The target was type-4 uracil-DNA glycosylase from Eubacteriales.

Target sequence: MLKKLDNLYKDIALCTKCPLAADRTNPVRDNGDPEKAAAVLVGEAPGANEVKYGIPFAGEAGKKLSGYLALAGLAREDVYITNVVRCRPTSNGGRRNRTPSREIPSCGDWLNSELAIIRPKTVVTLGNISLKWICGKQYNIGNCHGKLLKAGDMAIIPMYHPAAAIYRRELDELIRAEFQKLGYYLKGNGLC

Starting minibinder sequence: MTERERRLKAVLDSIEDLAEDEADLAAAQKRNPDPMSDEVMGAELRVFQMFADLVTAIREFKQ

In silico complex, binder last:
């Protein structure tokens, strides 16, 4: 497992499948221990702080995520964190953040390879982009959050992106409750 | 350009970019009656990302 992931990330670091490669500075890699992880968490794409520090969820959304994971009885090292899109999506020379679009089909194959190597029993999707990539375009986070879905042999538990609570304060209690429920699910299945 | 001037420019640029992201969100909300639509939720995340960038720029300016 670990050697195959190392080889995959060497290939990702050299990837030129989309224009975002031209501005890639730090490959985002510090993902946790896939052999010990209670679940794999899949975000949308790295932001400015993530590419600056080379780690997923390094900014304010990451602080929210850590708080929610604690409600599940998990520390950051208890999960493996990755993204659908590996390079920071930007517009006009890097100043503004952009929603990934055309990058998803090109870059999502790396995620498929990563999941095929790890073979996680449980995947937590964070937001619409990872939900739609893993489960299908017909799914929407507003209808699926906190539910138990399946993709092949993987259990998929969709969650709102941790940043959603910043603009929708009413979602904070909902997301907290759903991460507590995630904790019970993982414990009941011997995963934590 | 001095280091202090560079850091101030980063703060001011971030404020301008945040205002543009807020305008994009308002436009997305007008186009989409469902607040859980992909367009509205995507625009909200862009506003959050730019707000986080502004906070970073402010912290660096204060150093």
């Amino acid at each position: 497992m670990l050697k195959k992931l190392d080889n995959l990330y060497k290939d990702i670091a050299l990837c030129t499948k989309c224009p975002l490669a031209a501005d890639r500075t730090n490959p985002v890699r510090d993902n946790g221990d896939p052999e010990k992880a209670a679940a794999v968490l899949v975000g949308e794409a790295p932001g400015a702080n993530e590419v600056k520090y080379g780690i997923p969820f390094a900014g304010e959304a990451g602080k929210k995520l850590s708080g929610y994971l604690a409600l599940a009885g998990l520390a950051r090292e208890d999960v493996y964190i990755t993204n659908v899109v590996r390079c920071r999506p930007t517009s006009n020379g890097g100043r503004r953040n952009r929603t990934p679009s055309r990058e998803i089909p090109s870059c999502g194959d790396w995620l498929n390879s990563e999941l095929a190597i790890i073979r996680p029993k449980t995947v937590v999707t964070l937001g619409n982009i990872s939900l739609k990539w893993i489960c299908g375009k017909q799914y929407n986070i507003g209808n699926c959050h906190g539910k138990l879905l399946k993709a092949g042999d993987m259990a998929i538990i969709p969650m709102y992106h941790p940043a959603a609570a910043i603009y929708r304060r009413e979602l904070d209690e909902l997301i907290r409750a759903e991460f507590q429920k995630l904790g019970y699910y993982l414990k009941g299945n011997g995963l934590c | 350009m001095t280091e202090r001037e560079r850091r101030l420019k980063a703060v001011l640029d971030s404020i301008e970019d945040l205002a543009e992201d807020e305008a994009d969100l308002a436009a997305a909300q007008k186009r989409n009656p469902d607040p859980m639509s992909d367009e509205v939720m995507g625009a909200e995340l862009r506003v959050f990302q730019m707000f986080a960038d502004l906070v970073t720029a402010i912290r660096e300016f204060k150093q």

All structures and binding outcomes here were computed, and none was checked by experiment.

The first candidate had threonine in place of Gly42 and tryptophan in place of Glu44, both in the binder's second helix. The predicted outcome was a strongly destabilized complex. Gly42 had grazed target Thr99, and Glu44 had formed a salt bridge with target Arg168. No reliable pose emerged, so crowding by the larger side chains was only a possible explanation.

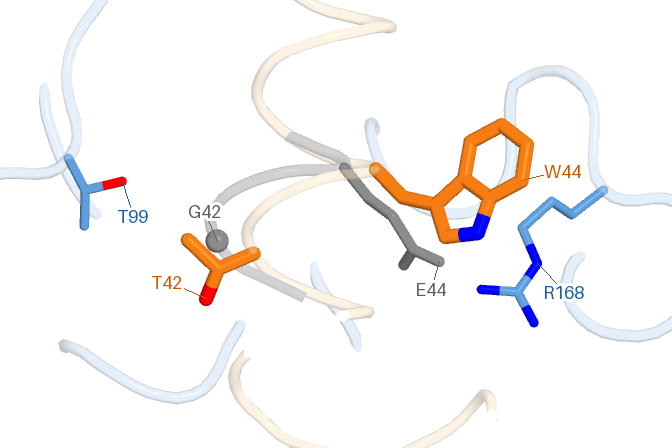
Threonine for binder Gly42 and tryptophan for binder Glu44 near target Thr99 and Arg168, with old side chains gray, new ones orange and target residues blue. Dashes in these pictures mark polar contacts in a single prediction; a bond that most other predictions lack is treated as absent in the text.

Applied to the parent sequence, still the starting design, serines in place of Glu16 and Asp38 were roughly binding-neutral in the prediction. Position 16, in the first helix, gave up its salt bridge to target Arg95. Ser38 retained a hydrogen bond to target Asn128 but lost the links to target Lys132 and Asn140. These charges appeared dispensable, though the candidate was not adopted.

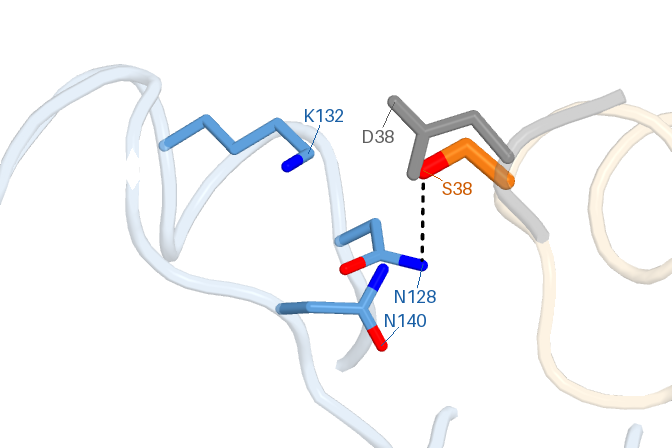
Serine for binder Asp38, with target Asn128, Lys132 and Asn140.

Methionine in place of Leu45 and tyrosine in place of Phe48, in the second helix, shifted predicted binding favorably. Met45 stayed against target His161 and also reached target Ala163. Tyr48 preserved the ring's contacts with target Glu60, Ala163, Ile166 and Tyr167, while hydrogen bonding to the target backbone at Glu60 and Ala61. A flexible side chain and an added hydroxyl plausibly suited this partly polar surface, but neither was tested alone. This candidate became the parent sequence.

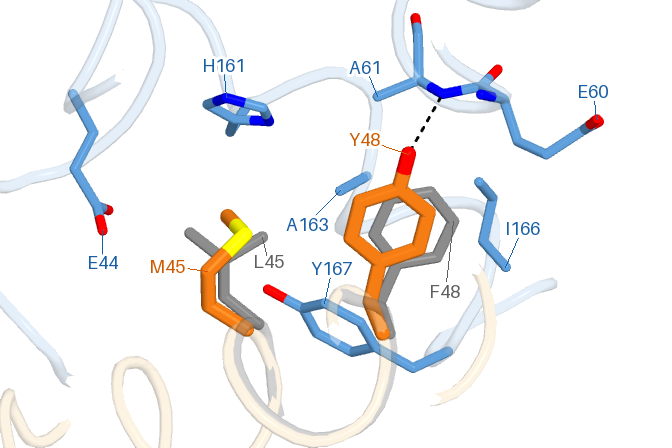
Tyrosine for binder Phe48 and methionine for Leu45, with target Glu44, Glu60, Ala61, His161, Ala163, Ile166 and Tyr167.

The outcome of tyrosine in place of Asp17 and alanine in place of Met45 was a large loss in modelled target engagement. Asp17 had lain against target Arg95 and Arg96, pairing with the former's charge, and Met45 had covered target His161 and Ala163. The candidate found no dependable pose, perhaps because it surrendered both charge and nonpolar bulk.

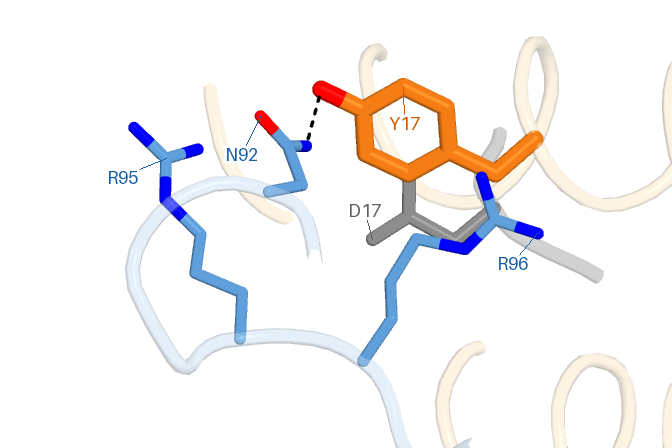
Tyrosine for binder Asp17, with target Asn92, Arg95 and Arg96.

Glutamate in place of Asp21 and aspartate in place of the binder's Glu60 were predicted to destabilize the complex. Their respective salt bridges to target Arg96 and Lys52 survived, and Glu21 also rested against that arginine. Binder Arg46 lost contact with target Asn97, but the contacts offered little clear explanation.

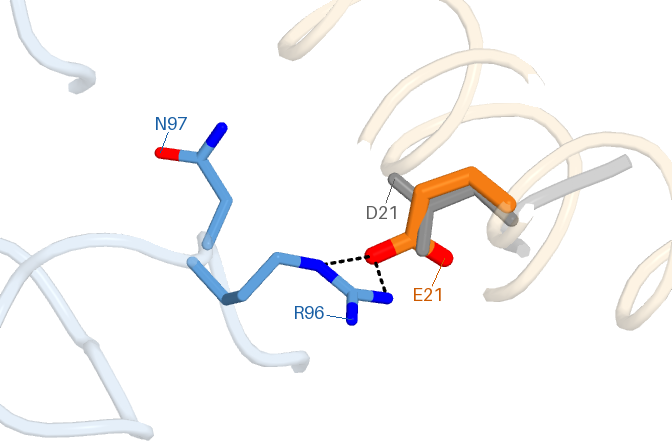
Glutamate for binder Asp21, with target Arg96 and Asn97.

Applied to the parent sequence, phenylalanine in place of Met45 and tyrosine in place of Asp53 strongly disfavored predicted binding. Met45 had fitted against target His161 and Ala163, while Asp53 had made a salt bridge to target Arg88 and a hydrogen bond to target Asn97. The model could not place the candidate with confidence; rigid rings may have been poor substitutes for a pliable chain and a small acid.

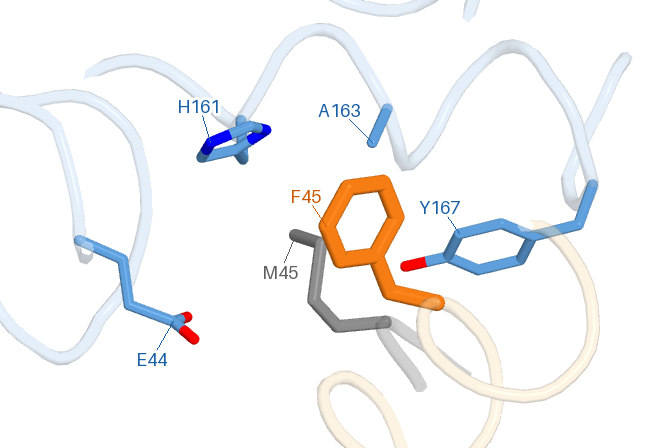
Phenylalanine for binder Met45, with target Glu44, His161, Ala163 and Tyr167.

Tryptophan in place of Asp17 and histidine in place of Tyr48 shifted computed binding sharply for the worse. Trp17 lay against target Asn92, Arg95 and Arg96 and formed a backbone hydrogen bond to Arg96, but the salt bridges from binder positions 16 and 17 to target Arg95 disappeared. The smaller, more polar His48 retained only target Tyr167 among tyrosine's partners. Either loss could have contributed.

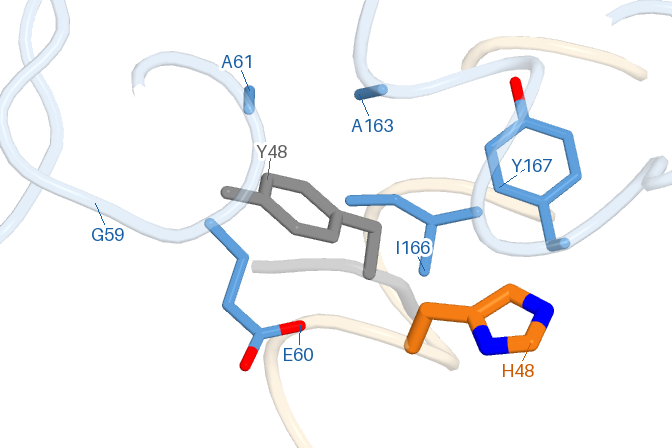
Histidine for binder Tyr48, with target Gly59, Glu60, Ala61, Ala163, Ile166 and Tyr167.

For leucine in place of Asp24 and histidine in place of Arg46, the modelled outcome was a steep loss of engagement. Asp24 had paired with target Arg96, and Arg46 had run along the target loop at Asn97 and Arg98, hydrogen bonding to Thr99. No convincing pose remained. Leucine offered no charge, and histidine probably lacked arginine's reach.

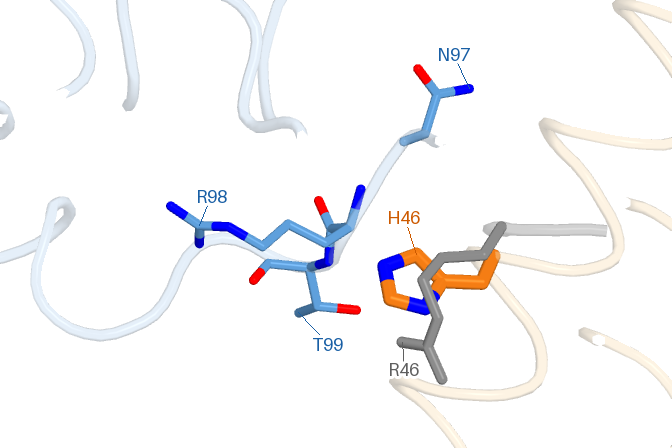
Histidine for binder Arg46, with target Asn97, Arg98 and Thr99.

Tryptophan in place of Pro35 and glycine in place of Gln49 greatly destabilized the predicted complex. Pro35, in the binder's connecting loop, had made a backbone hydrogen bond to target Arg168, and Gln49 had touched target Asn97. The candidate's placement was uncertain. Removing proline can loosen a loop and adding glycine can weaken a helix, so the binder's own shape may have suffered.

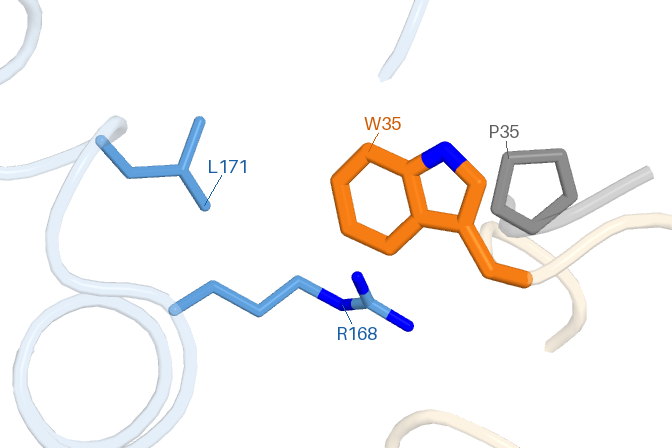
Tryptophan for binder Pro35, with target Arg168 and Leu171.

In the parent sequence, serine in place of Arg46 and histidine in place of Ala52 heavily disfavored computed binding. Serine was presumably too short to reproduce arginine's contacts with target Asn97, Arg98 and Thr99, while histidine added bulk where alanine had only brushed target Asn49. There was no trustworthy pose in which to examine either idea.

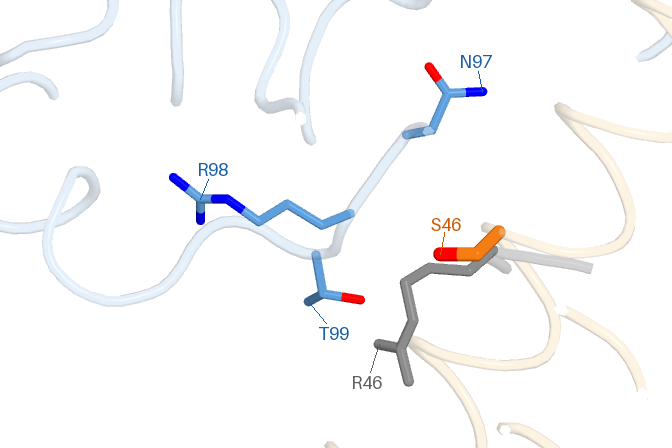
Serine for binder Arg46, with target Asn97, Arg98 and Thr99.

Tyrosine in place of Leu25 and leucine in place of Met36 produced a large favorable shift in predicted binding. Position 25, in the first helix, had no consistent target contact before or after. In the loop, Leu36 kept the backbone hydrogen bond to target Asn140 but shed methionine's contacts with target Gly142, Tyr160 and Arg168. The binder repositioned, gaining hydrogen bonds from Glu22 to target Tyr167 and from the Gly42 backbone to target Thr99, and bringing Val47 against target Tyr167. Hydrogen bonds to target Arg95, Asn128 and Arg168 were lost. The gain may have come from this reseating rather than any direct contact, and the candidate became the parent sequence.

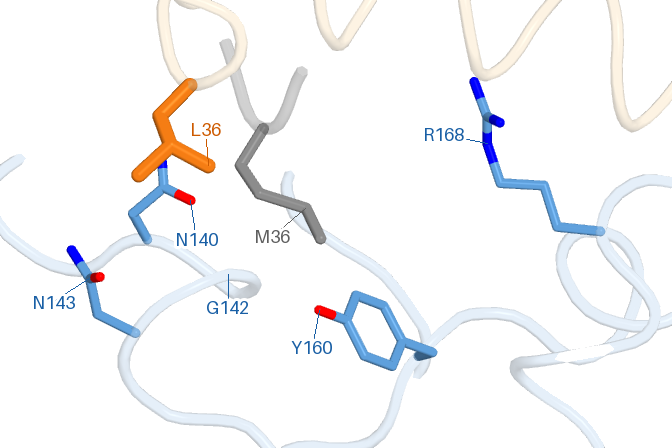
Leucine for binder Met36, with target Asn140, Gly142, Asn143, Tyr160 and Arg168.

The outcome of histidine in place of Gln49 and methionine in place of Phe51 was a major loss in expected engagement. His49 hydrogen bonded to target Glu44 and rested on target His161, both of which glutamine had only skimmed. Met51 met target Ile166 and Tyr167, as phenylalanine had. However, binder Glu16, Asp17 and Glu20 lost contacts with target Arg95 or Arg96, suggesting that the local gains came at the first helix's expense.

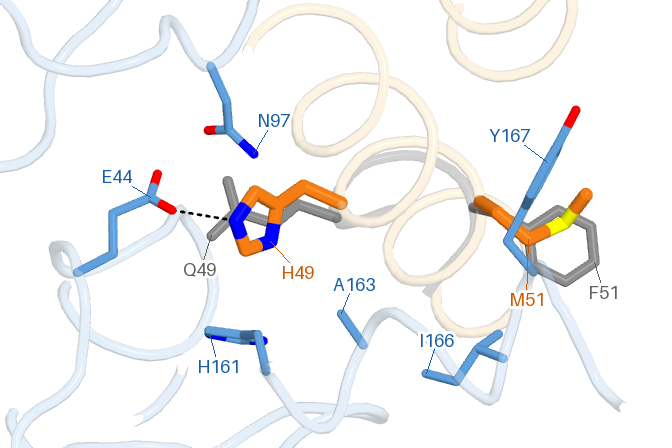
Histidine for binder Gln49 and methionine for Phe51, with target Glu44, Asn97, His161, Ala163, Ile166 and Tyr167.

Phenylalanine in place of Glu22 and glutamate in place of Arg46 severely destabilized the modelled complex. Phenylalanine could not repeat Glu22's hydrogen bond to target Tyr167. Arg46 had been hydrogen bonded to target Thr99 and paired with target Glu44, which a glutamate would likely repel. No credible pose was obtained.

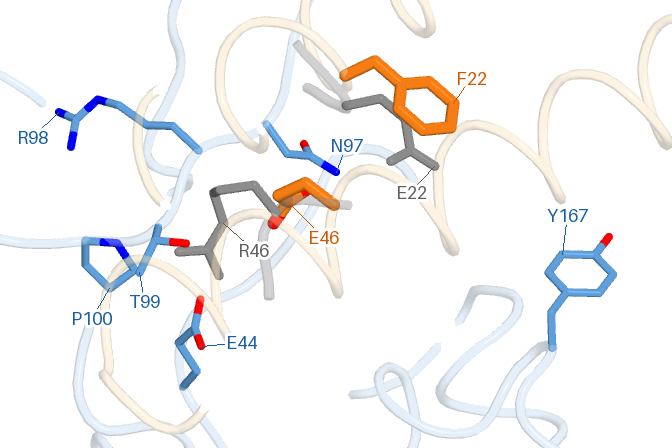
Glutamate for binder Arg46 and phenylalanine for Glu22, with target Glu44, Asn97, Arg98, Thr99, Pro100 and Tyr167.

Applied to the parent sequence, tyrosine in place of Asp21 and lysine in place of Leu36 disfavored predicted binding. Tyr21 exchanged a salt bridge with target Arg96 for contact along that residue and a hydrogen bond to the backbone of target Asn97. Lys36 kept the backbone bond to target Asn140 and also reached target Gly142 and Asn143. These additions apparently did not compensate, as binder Asp17 and Met50 also lost close contact with target Arg95 and Arg96, respectively.

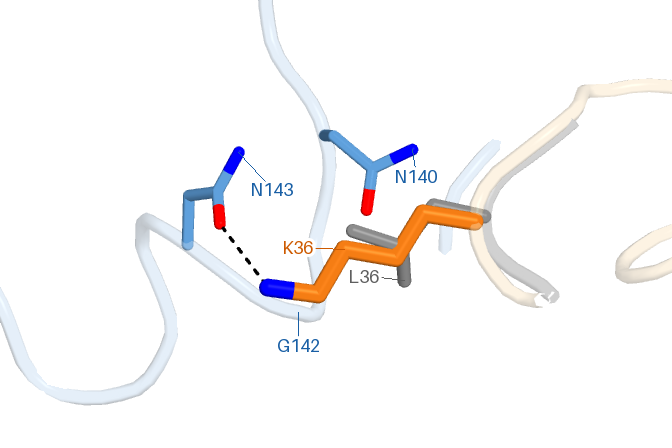
Lysine for binder Leu36, with target Asn140, Gly142 and Asn143.

Arginine in place of Ala52 and asparagine in place of Thr56 moved computed binding far in the unfavorable direction. Ala52 had lightly touched target Glu60, Ala61 and Ile166, and Thr56 had hydrogen bonded to the backbone of target Glu60. The candidate did not settle into a reliable pose, possibly because arginine, like histidine earlier, needed more room than position 52 offered.

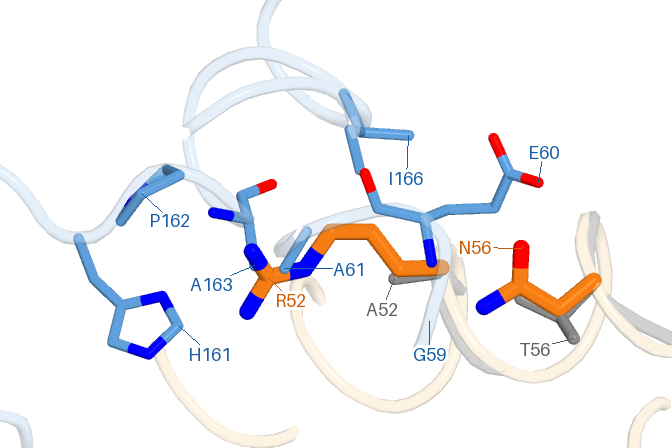
Arginine for binder Ala52 and asparagine for Thr56, laid onto the parent's pose, with target Gly59, Glu60, Ala61, His161, Pro162, Ala163 and Ile166.

The predicted outcome of asparagine in place of Glu20 and glutamine in place of the binder's Glu44 was essentially no change in engagement. Their respective salt bridges to target Arg96 and Arg168 dwindled to glancing contacts, and binder Tyr48 lost a hydrogen bond to target Arg168. Neither bridge seemed essential, and the parent sequence was retained.

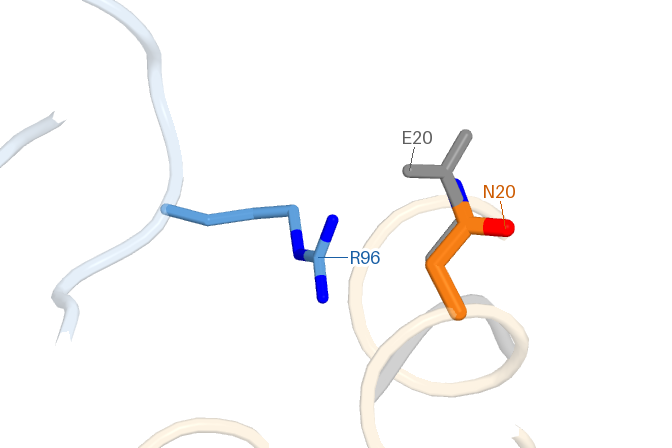
Asparagine for binder Glu20, with target Arg96.

Glutamate in place of Asp24 and isoleucine in place of Leu36 destabilized the computed complex. Glu24 maintained the salt bridge to target Arg96, and Ile36 kept the backbone bond to target Asn140 while leaning on that residue. Binder Asp53 switched its hydrogen bond from target Asn49 to Asn97, and other contacts were gained, so the interface did not readily explain the decline.

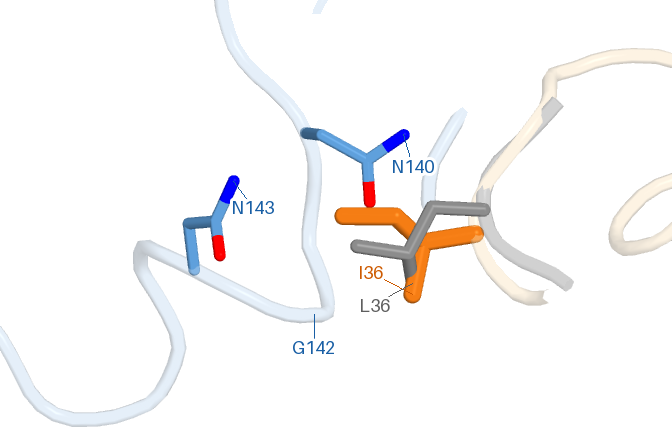
Isoleucine for binder Leu36, with target Asn140, Gly142 and Asn143.

The best design carried tyrosine in place of Leu25, leucine in place of Met36, methionine in place of Leu45 and tyrosine in place of Phe48. Its interface was confidently modelled, and its predicted binding far surpassed that of the starting design.

Final sequence: MTERERRLKAVLDSIEDLAEDEADYAAAQKRNPDPLSDEVMGAEMRVYQMFADLVTAIREFKQ

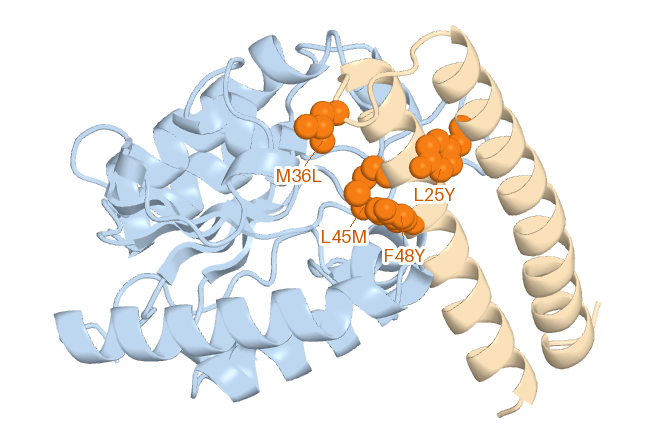
The whole final complex, with the target pale blue, the binder pale orange and side chains that differ from the start as orange spheres.

Because replacements came in pairs, preferences at single positions remained inferences. The predictions favored an acidic first helix facing target Arg95 and Arg96, particularly aspartates at binder positions 17, 21 and 24, with Glu22 bonding to target Tyr167. The binder's acids at 16, 20, 38 and 44 appeared more negotiable. In the second helix, the favored set was a flexible, nonpolar Met45 against target His161, a long, positive Arg46 reaching target Glu44 and Thr99, and aromatic Tyr48 and Phe51 on the target surface from Ala163 to Arg168. In the loop, Leu36 was favored in combination with the first helix's Tyr25, although the position 36 backbone bonded to target Asn140 with every side chain tried.

The predictions argued against shortening or reversing the charge of binder Arg46, adding bulk at Gly42 or Ala52, and trading Asp17, Asp21 or Asp53 for aromatic rings. They also gave no consistent reward for extra local contacts, especially when the first helix lost its hold on the target's arginines.